An arginine stands out from the middle of a largely greasy, helical face of the target, an EXS domain-containing protein from Didymosphaeriaceae. The binder is a helical minibinder of 93 residues. Every structure and binding outcome here comes from computation, not measurement.

Target sequence: MPLFAPLTLYTAHILRLRNLIHRCIKALNRARPAFLALLTSCPADPSPAQLHPFLNYVEIRFAIGLNIREYWAWRAVLAVVRRWGDTAWWVAGLLWAAVGCWVLGRGV

Starting binder: SRELNRRQRRLIRQALRDIRAVESDKSLSKAEKRRDLQRLERKYDARFAELIAEAAEDPDISESELGMLRFAQAGLGFLLKDMADMLDEYRRI

Predicted starting complex, target first:
């Protein structure tokens, strides 16, 4: 039955995204002190190199936001696939019951 | 000037201590921490606005020095807003 293969692929991808989000959050926490140091140093006319701690923090935070959006998108896809899979299973069960009733009805 | 830089550094260090206090307080729920970070955002935005207003009245303060204060205000505000927003986004994962 092919319906189990897509579910495992979707679940594996969702878990990979969750793990990536956790790693990115750790990277964000590591980048925060340099950003705070920039704010404390009070540069009068900062060069692009002096702004690197701010730009690095923003880049990591943006990446986290994108991965969170993708995570929830795949969670929604998984929920739809499971719902349609459950519906298909119920329909198959009803069809088996109908065939059984039809066969028994014909026996007499 | 030196006094302006000292006041700015003091505000940033105070903000850092307040942020650590909120983050480390295990008695607070994530919703309570979010509200506290939003309160800190408003607090320090107002304190920097006062400092900027005082600096703007002083003819000895250059536009570069006012730019530094505005950068620090915006940078700290971004950090506090982002930390609060992240608590909301992350708690659902």
């Amino acid at each position: 039955m092919p319906l189990f293969a897509p579910l495992t692929l979707y679940t594996a991808h969702i878990l990979r995204l969750r793990n990536l989000i956790h790693r990115c959050i750790k990277a964000l926490n590591r980048a925060r002190p340099a950003f705070l140091a920039l704010l404390t140093s009070c540069p009068a006319d900062p060069s692009p190199a002096q702004l690197h701690p701010f730009l690095n923090y923003v880049e990591i935070r943006f990446a986290i936001g994108l991965n969170i959006r993708e995570y929830w998108a795949w969670r929604a896809v998984l929920a739809v696939v499971r719902r349609w899979g459950d519906t298909a299973w119920w329909v198959a069960g009803l069809l088996w019951a109908a065939v059984g009733c039809w066969v028994l009805g014909r026996g007499v | 000037s030196r006094e302006l830089n000292r006041r700015q550094r003091r505000l940033i260090r105070q903000a850092l201590r307040d942020i650590r206090a909120v983050e480390s307080d295990k008695s607070l729920s994530k919703a309570e921490k979010r509200r506290d970070l939003q309160r800190l955002e408003r607090k320090y935005d107002a304190r920097f606005a006062e400092l900027i207003a005082e600096a703007a009245e002083d003819p000895d303060i250059s536009e570069s020095e006012l730019g530094m204060l505005r950068f620090a205000q915006a940078g700290l505000g971004f950090l506090l807003k982002d930390m609060a927003d992240m608590l909301d986004e992350y708690r659902r994962i």

That arginine is target R61. The binder meets this face with its first helix, third helix and tail loop. All edits are to the binder, and each variant is built on the running best.

Should F78→Y, in the third helix, make binding worse than in the starting design?

Result: No, it should bind better, and becomes the running best. The ring keeps target F35 and V58 but leaves Y57, while binder Y90 gains target I21. The added hydroxyl has no evident partner, so the contacts do not fully explain the gain.

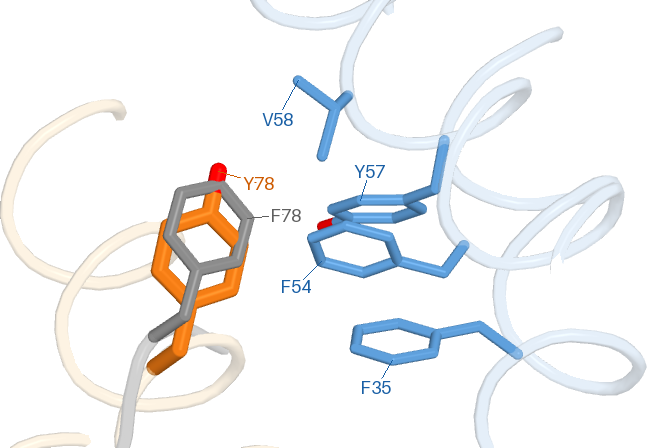
F78→Y near target F35, F54, Y57 and V58, with the old side chain gray, the new one orange and target residues blue. Dashes in these pictures mark polar contacts in a single prediction; the text counts only contacts that most of the models share.

What happens to binding with L79→F in the third helix and I93→L in the tail?

Result: Binding probably deteriorates. The binder shifts, and F79 keeps target R32 and L36 but loses F35 and Y57. Residue 93 trades target R18, backbone hydrogen bond included, for I21. Either edit could be responsible.

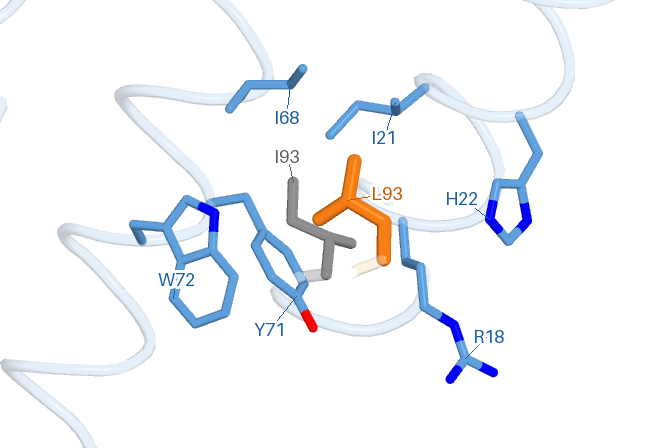
I93→L near target R18, I21, I68, Y71 and W72.

How does M83→D, in the third helix, affect affinity?

Result: Predicted affinity falls sharply. Methionine lay against target R32, and an acid might seem a natural partner, but no reliable complex emerges. Placing another negative charge beside binder D82 may be the difficulty.

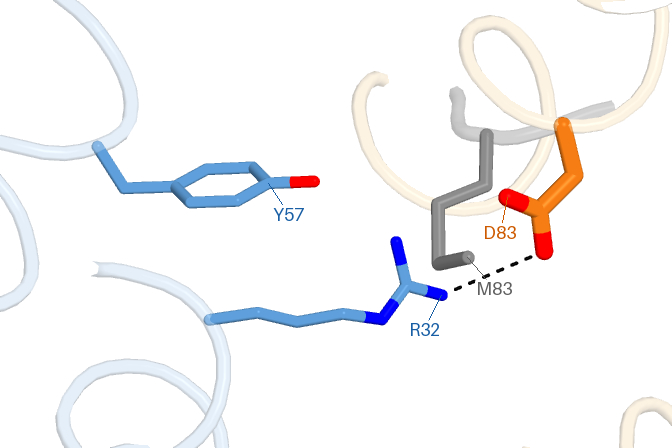
M83→D near target R32 and Y57.

Do D82→S, M83→D and I93→V together leave binding unchanged?

Result: No, predicted binding goes up, and all three carry forward. S82 replaces a salt bridge to target R61 with a hydrogen bond, and D83 now pairs with target R32. The smaller V93 keeps target I68 and Y71 but releases R18 and W72. Since M83→D loses alone, it depends on its companions, plausibly on removal of the neighboring acid.

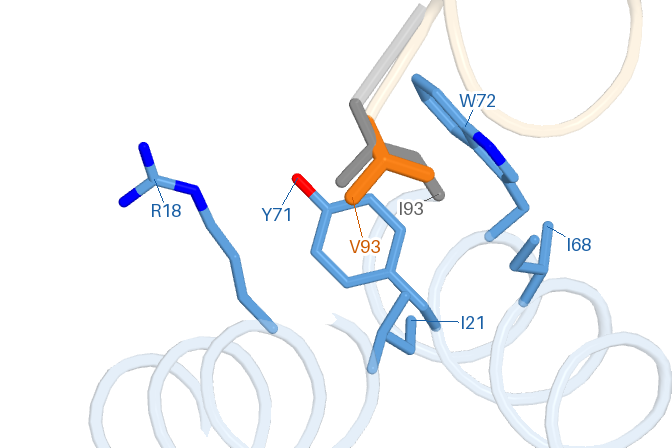
I93→V near target R18, I68, Y71 and W72.

Does a variant with N5→L, in the first helix, and L79→F bind less or more avidly?

Result: Much less avidly, by prediction. N5 grazed target C42, whereas leucine finds no lasting partner. F79 adds target R32 and L36 to F35 and Y57, but binder R9 and M68 lose packing on target T40 and P43, respectively. The ring may be too bulky, though it is never tried alone.

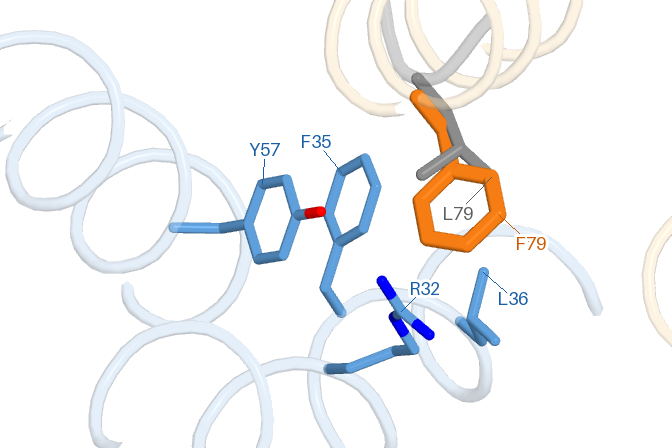
L79→F near target R32, F35, L36 and Y57.

Should D85→P, E89→R and Y90→L, late in the third helix, weaken binding?

Result: Yes, it should be far worse, with no dependable placement of the binder. D85 only brushed target R61, but proline disrupts helices. E89 formed a salt bridge with R61, which arginine would repel. Y90 lay against target I21, H22 and I25 and hydrogen-bonded to H22, a bond leucine's side chain cannot make. Any of these could matter.

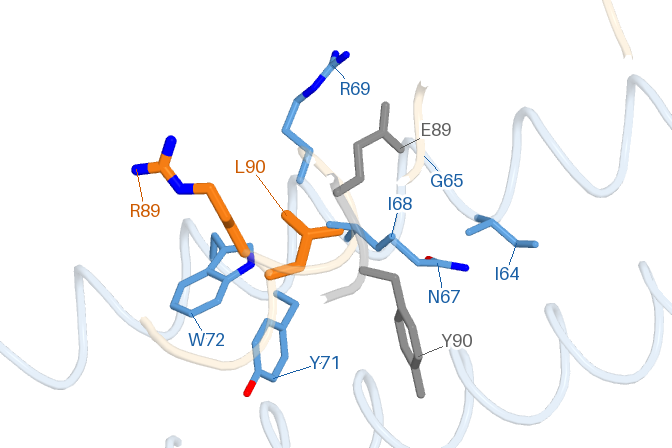
Y90→L and E89→R near target I64, I68, Y71 and W72, with the variant laid onto the earlier design's pose.

What happens to binding with I12→A, in the first helix?

Result: Binding probably deteriorates severely. Isoleucine rested on target L39, while alanine touches T40 instead. This lone edit suggests that covering the exposed leucine takes a substantial hydrophobic side chain.

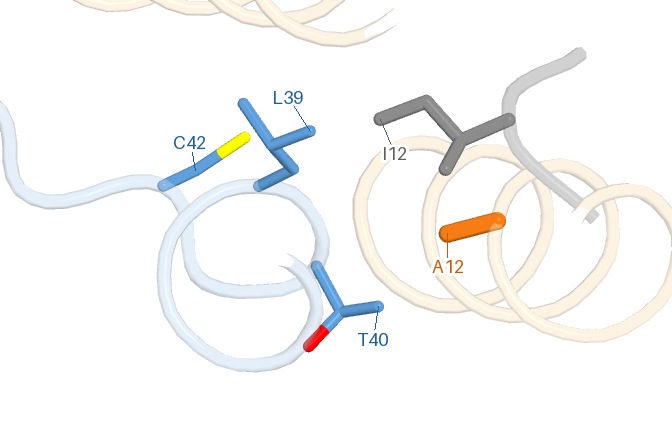
I12→A near target L39, T40 and C42.

How does M68→I, in the third helix, affect affinity?

Result: No discernible effect is predicted, and methionine stays. Isoleucine keeps P43 and A44 of the target's loop but loses C42, while binder I12 and F71 gain packing nearby. Either aliphatic side chain seems acceptable.

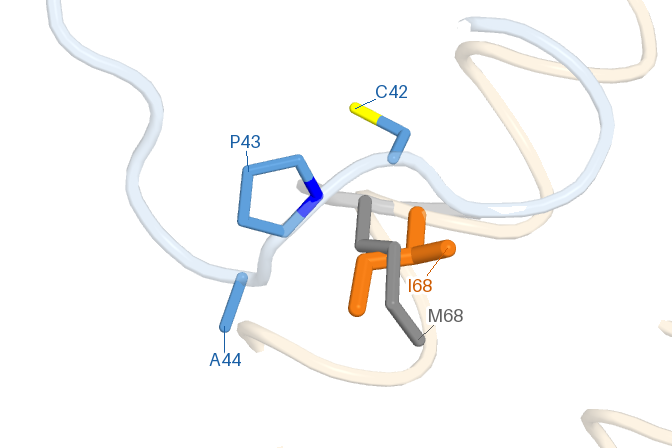
M68→I near target C42, P43 and A44.

Do R13→M in the first helix and F71→L in the third leave binding unchanged?

Result: No, predicted binding drops steeply, and the binder sits differently. R13 scarcely reached target T40, but methionine settles against L38, C42, P43 and P46. Residue 71 loses target L38, L51 and F54. The new greasy side chain may encourage a poorer arrangement.

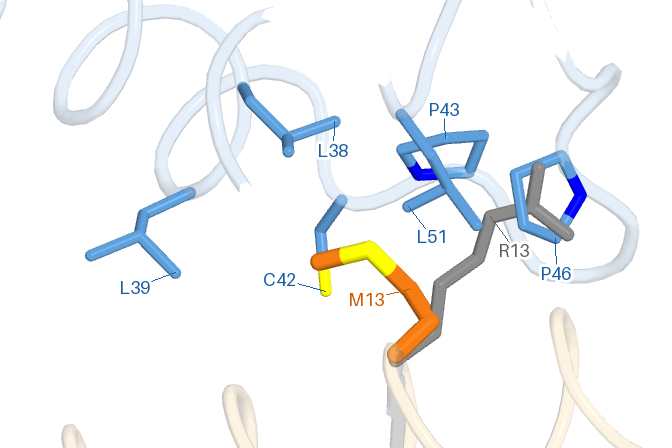
R13→M near target L38, C42, P43 and P46, with the old binder laid onto the new pose.

Does a variant with Y78→H and the tail edits R92→L and V93→W bind less or more avidly?

Result: Far less avidly, as modelled. The smaller histidine keeps target V58 and R61 but exchanges Y57 for F62. Residue 92 still meets target W72. Tryptophan loses valine's hold on target I68 and Y71, perhaps through excess bulk, though the blame cannot be separated.

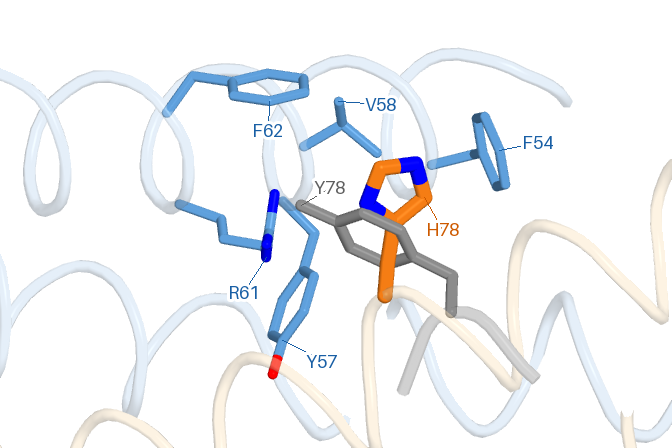
Y78→H near target Y57, V58, R61 and F62.

Should M86→I, in the third helix, weaken binding?

Result: Yes, it should bind worse. Both side chains touch target R61, but isoleucine swaps I64 for I25, and binder Y78 loses its packing on R61. Flexible, unbranched methionine may fit better beside the arginine.

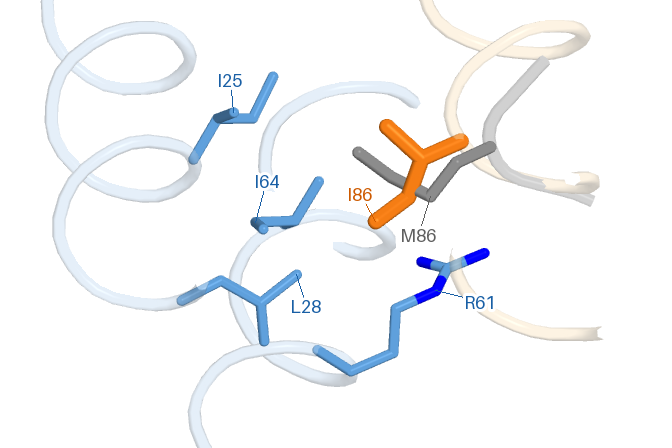
M86→I near target I25, L28, R61 and I64.

What happens to binding with L16→I, in the first helix?

Result: Binding probably deteriorates. Both isomers touch target L36, so the local contact explains little. Binder Y78 and L79 lose target Y57 while S82 gains it, suggesting that the change in branching nudges the wider interface.

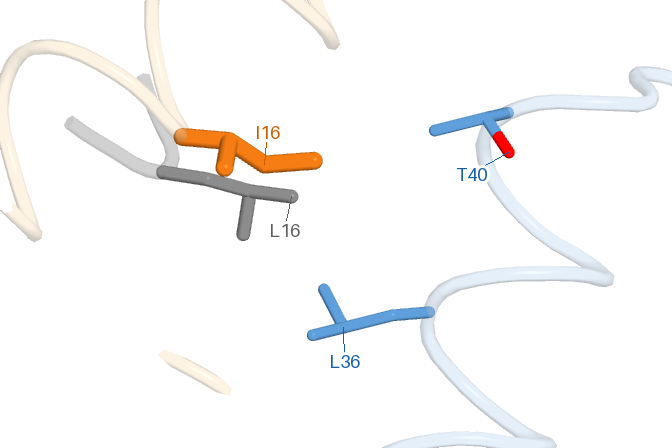
L16→I near target L36 and T40.

How do M68→F and Y78→F affect affinity?

Result: Predicted affinity decreases. F68 keeps target C42 and P43 but loses A44. F78 retains target Y57, V58 and R61. The decline agrees with the earlier preference for tyrosine at 78, although the ring at 68 may contribute.

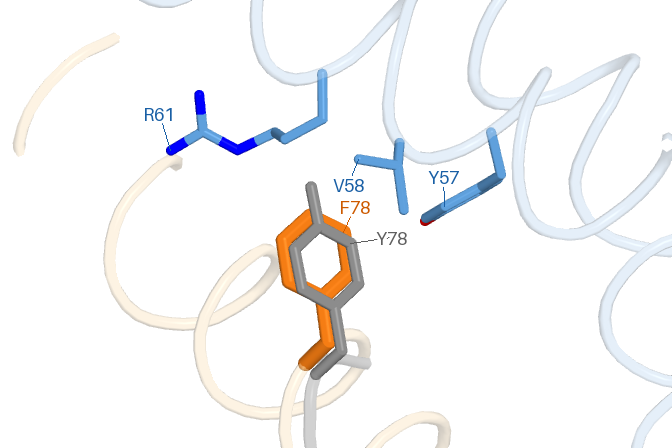
Y78→F near target Y57, V58 and R61.

Do G75→M, in the third helix, and R92→G leave binding unchanged?

Result: No, predicted binding goes up, and both join the running best. Glycine at 75 hardly reached the target, whereas methionine nestles among its F35, L38, L39 and F54. Residue 92 gives up its packing on target W72. Filling a hydrophobic gap is the likelier explanation, but neither edit is tested alone.

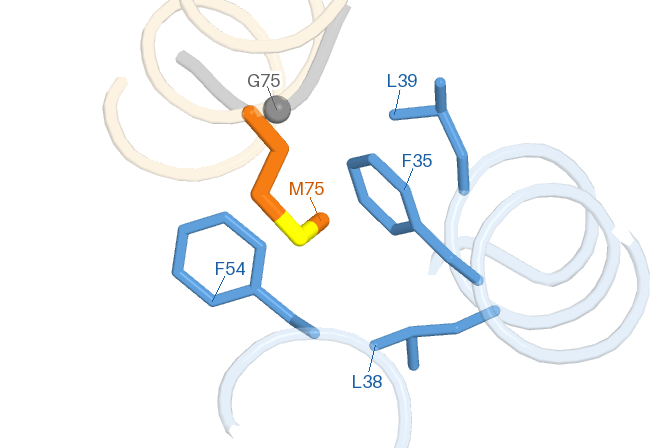
G75→M near target F35, L38, L39 and F54.

Does a variant with R9→H and L16→Y, both in the first helix, plus V93→F bind less or more avidly?

Result: Predictions say much less avidly. R9 hydrogen-bonded to the backbone of target T40 and S41, and the shorter histidine keeps only T40. Y16 firms up a glancing contact with target L36. F93 gains target R18 and I68 but loses W72. The added packing evidently does not compensate, though no single edit can be blamed.

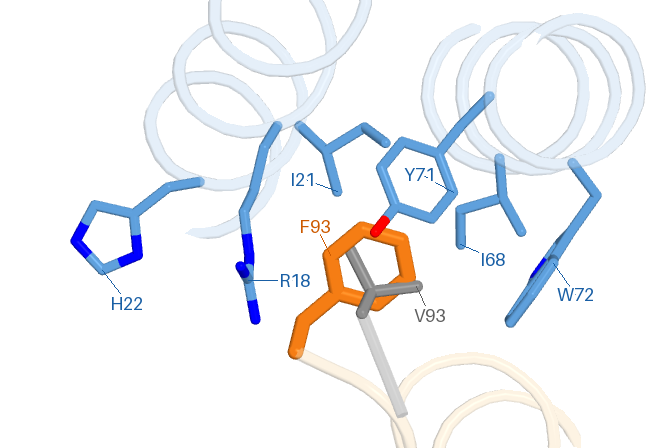
V93→F near target R18, I21, I68, Y71 and W72.

Should M68→F, Y78→L and S82→Q weaken binding?

Result: Yes, it should be much worse, and no trustworthy complex is obtained. Previously, M68 covered target C42, P43 and A44, Y78 spanned F54, Y57, V58 and R61, and S82 hydrogen-bonded to R61. Losing the broad ring at 78 or crowding either other position could be the cause.

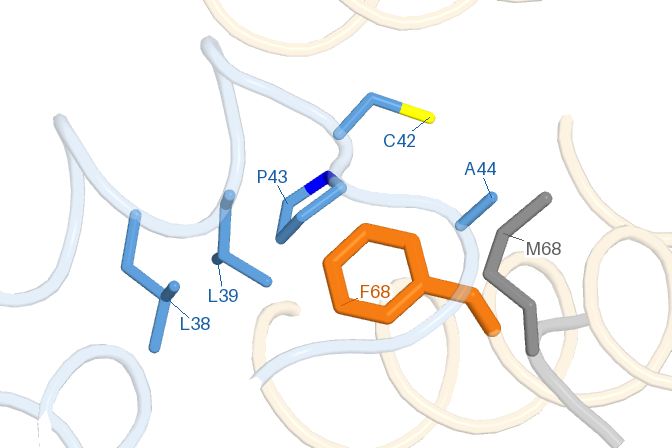
M68→F near target L38, L39, C42, P43 and A44.

What happens to binding with R20→E, in the first helix, and F71→L?

Result: Binding probably stays level, and the running best stands. Neither residue at 20 steadily touches the target. L71 leaves target L51 and F54 for P46. The ring looks dispensable here, perhaps because binder M75 now also covers F54.

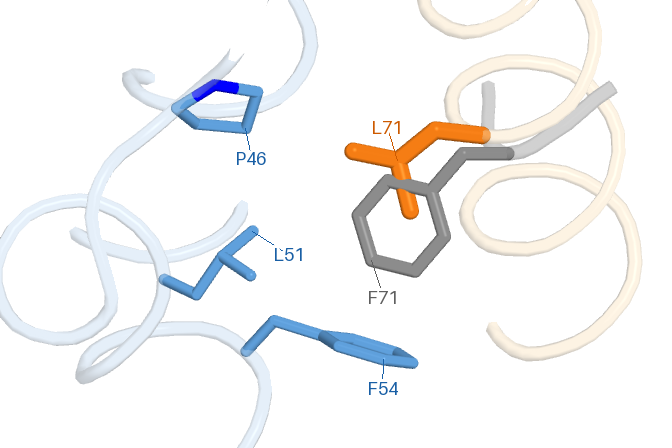
F71→L near target P46, L51 and F54.

The best design overall carries G75→M, F78→Y, D82→S, M83→D, R92→G and I93→V, and is predicted to bind far better than the start.

Final binder: SRELNRRQRRLIRQALRDIRAVESDKSLSKAEKRRDLQRLERKYDARFAELIAEAAEDPDISESELGMLRFAQAMLGYLLKSDADMLDEYRGV

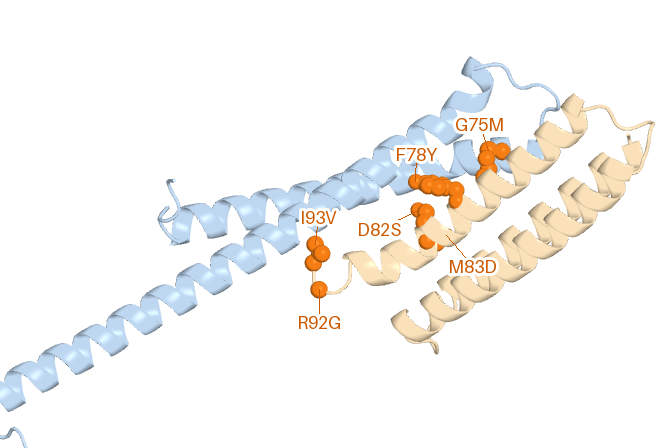
The final complex, with the target pale blue, the binder pale orange and side chains that differ from the start as orange spheres.

For this target, the predictions favor a well-fitted hydrophobic core: binder I12 on target L39, M75 among target F35, L38, L39 and F54, and Y78 across target F54, Y57, V58 and R61. Binder L79 and M86 extend this packing, methionine or isoleucine at 68 suits the target's loop, and leucine is preferred to isoleucine at 16.

Around the core, the favored design gives target R61 a small hydrogen-bonding partner at binder position 82 and an acid at 89, and gives target R32 acids at 23 and 83. Binder R9 reaches the target's backbone at T40 and S41, while Y90 hydrogen-bonds to target H22.

The predictions argue against shrinking binder residue 12 to alanine, putting isoleucine at 86, or pairing acids at 82 and 83. Less certainly, since these came with other edits, they disfavor aromatic rings at 68, 79 and 93, proline within the third helix, and a positive charge facing target R61.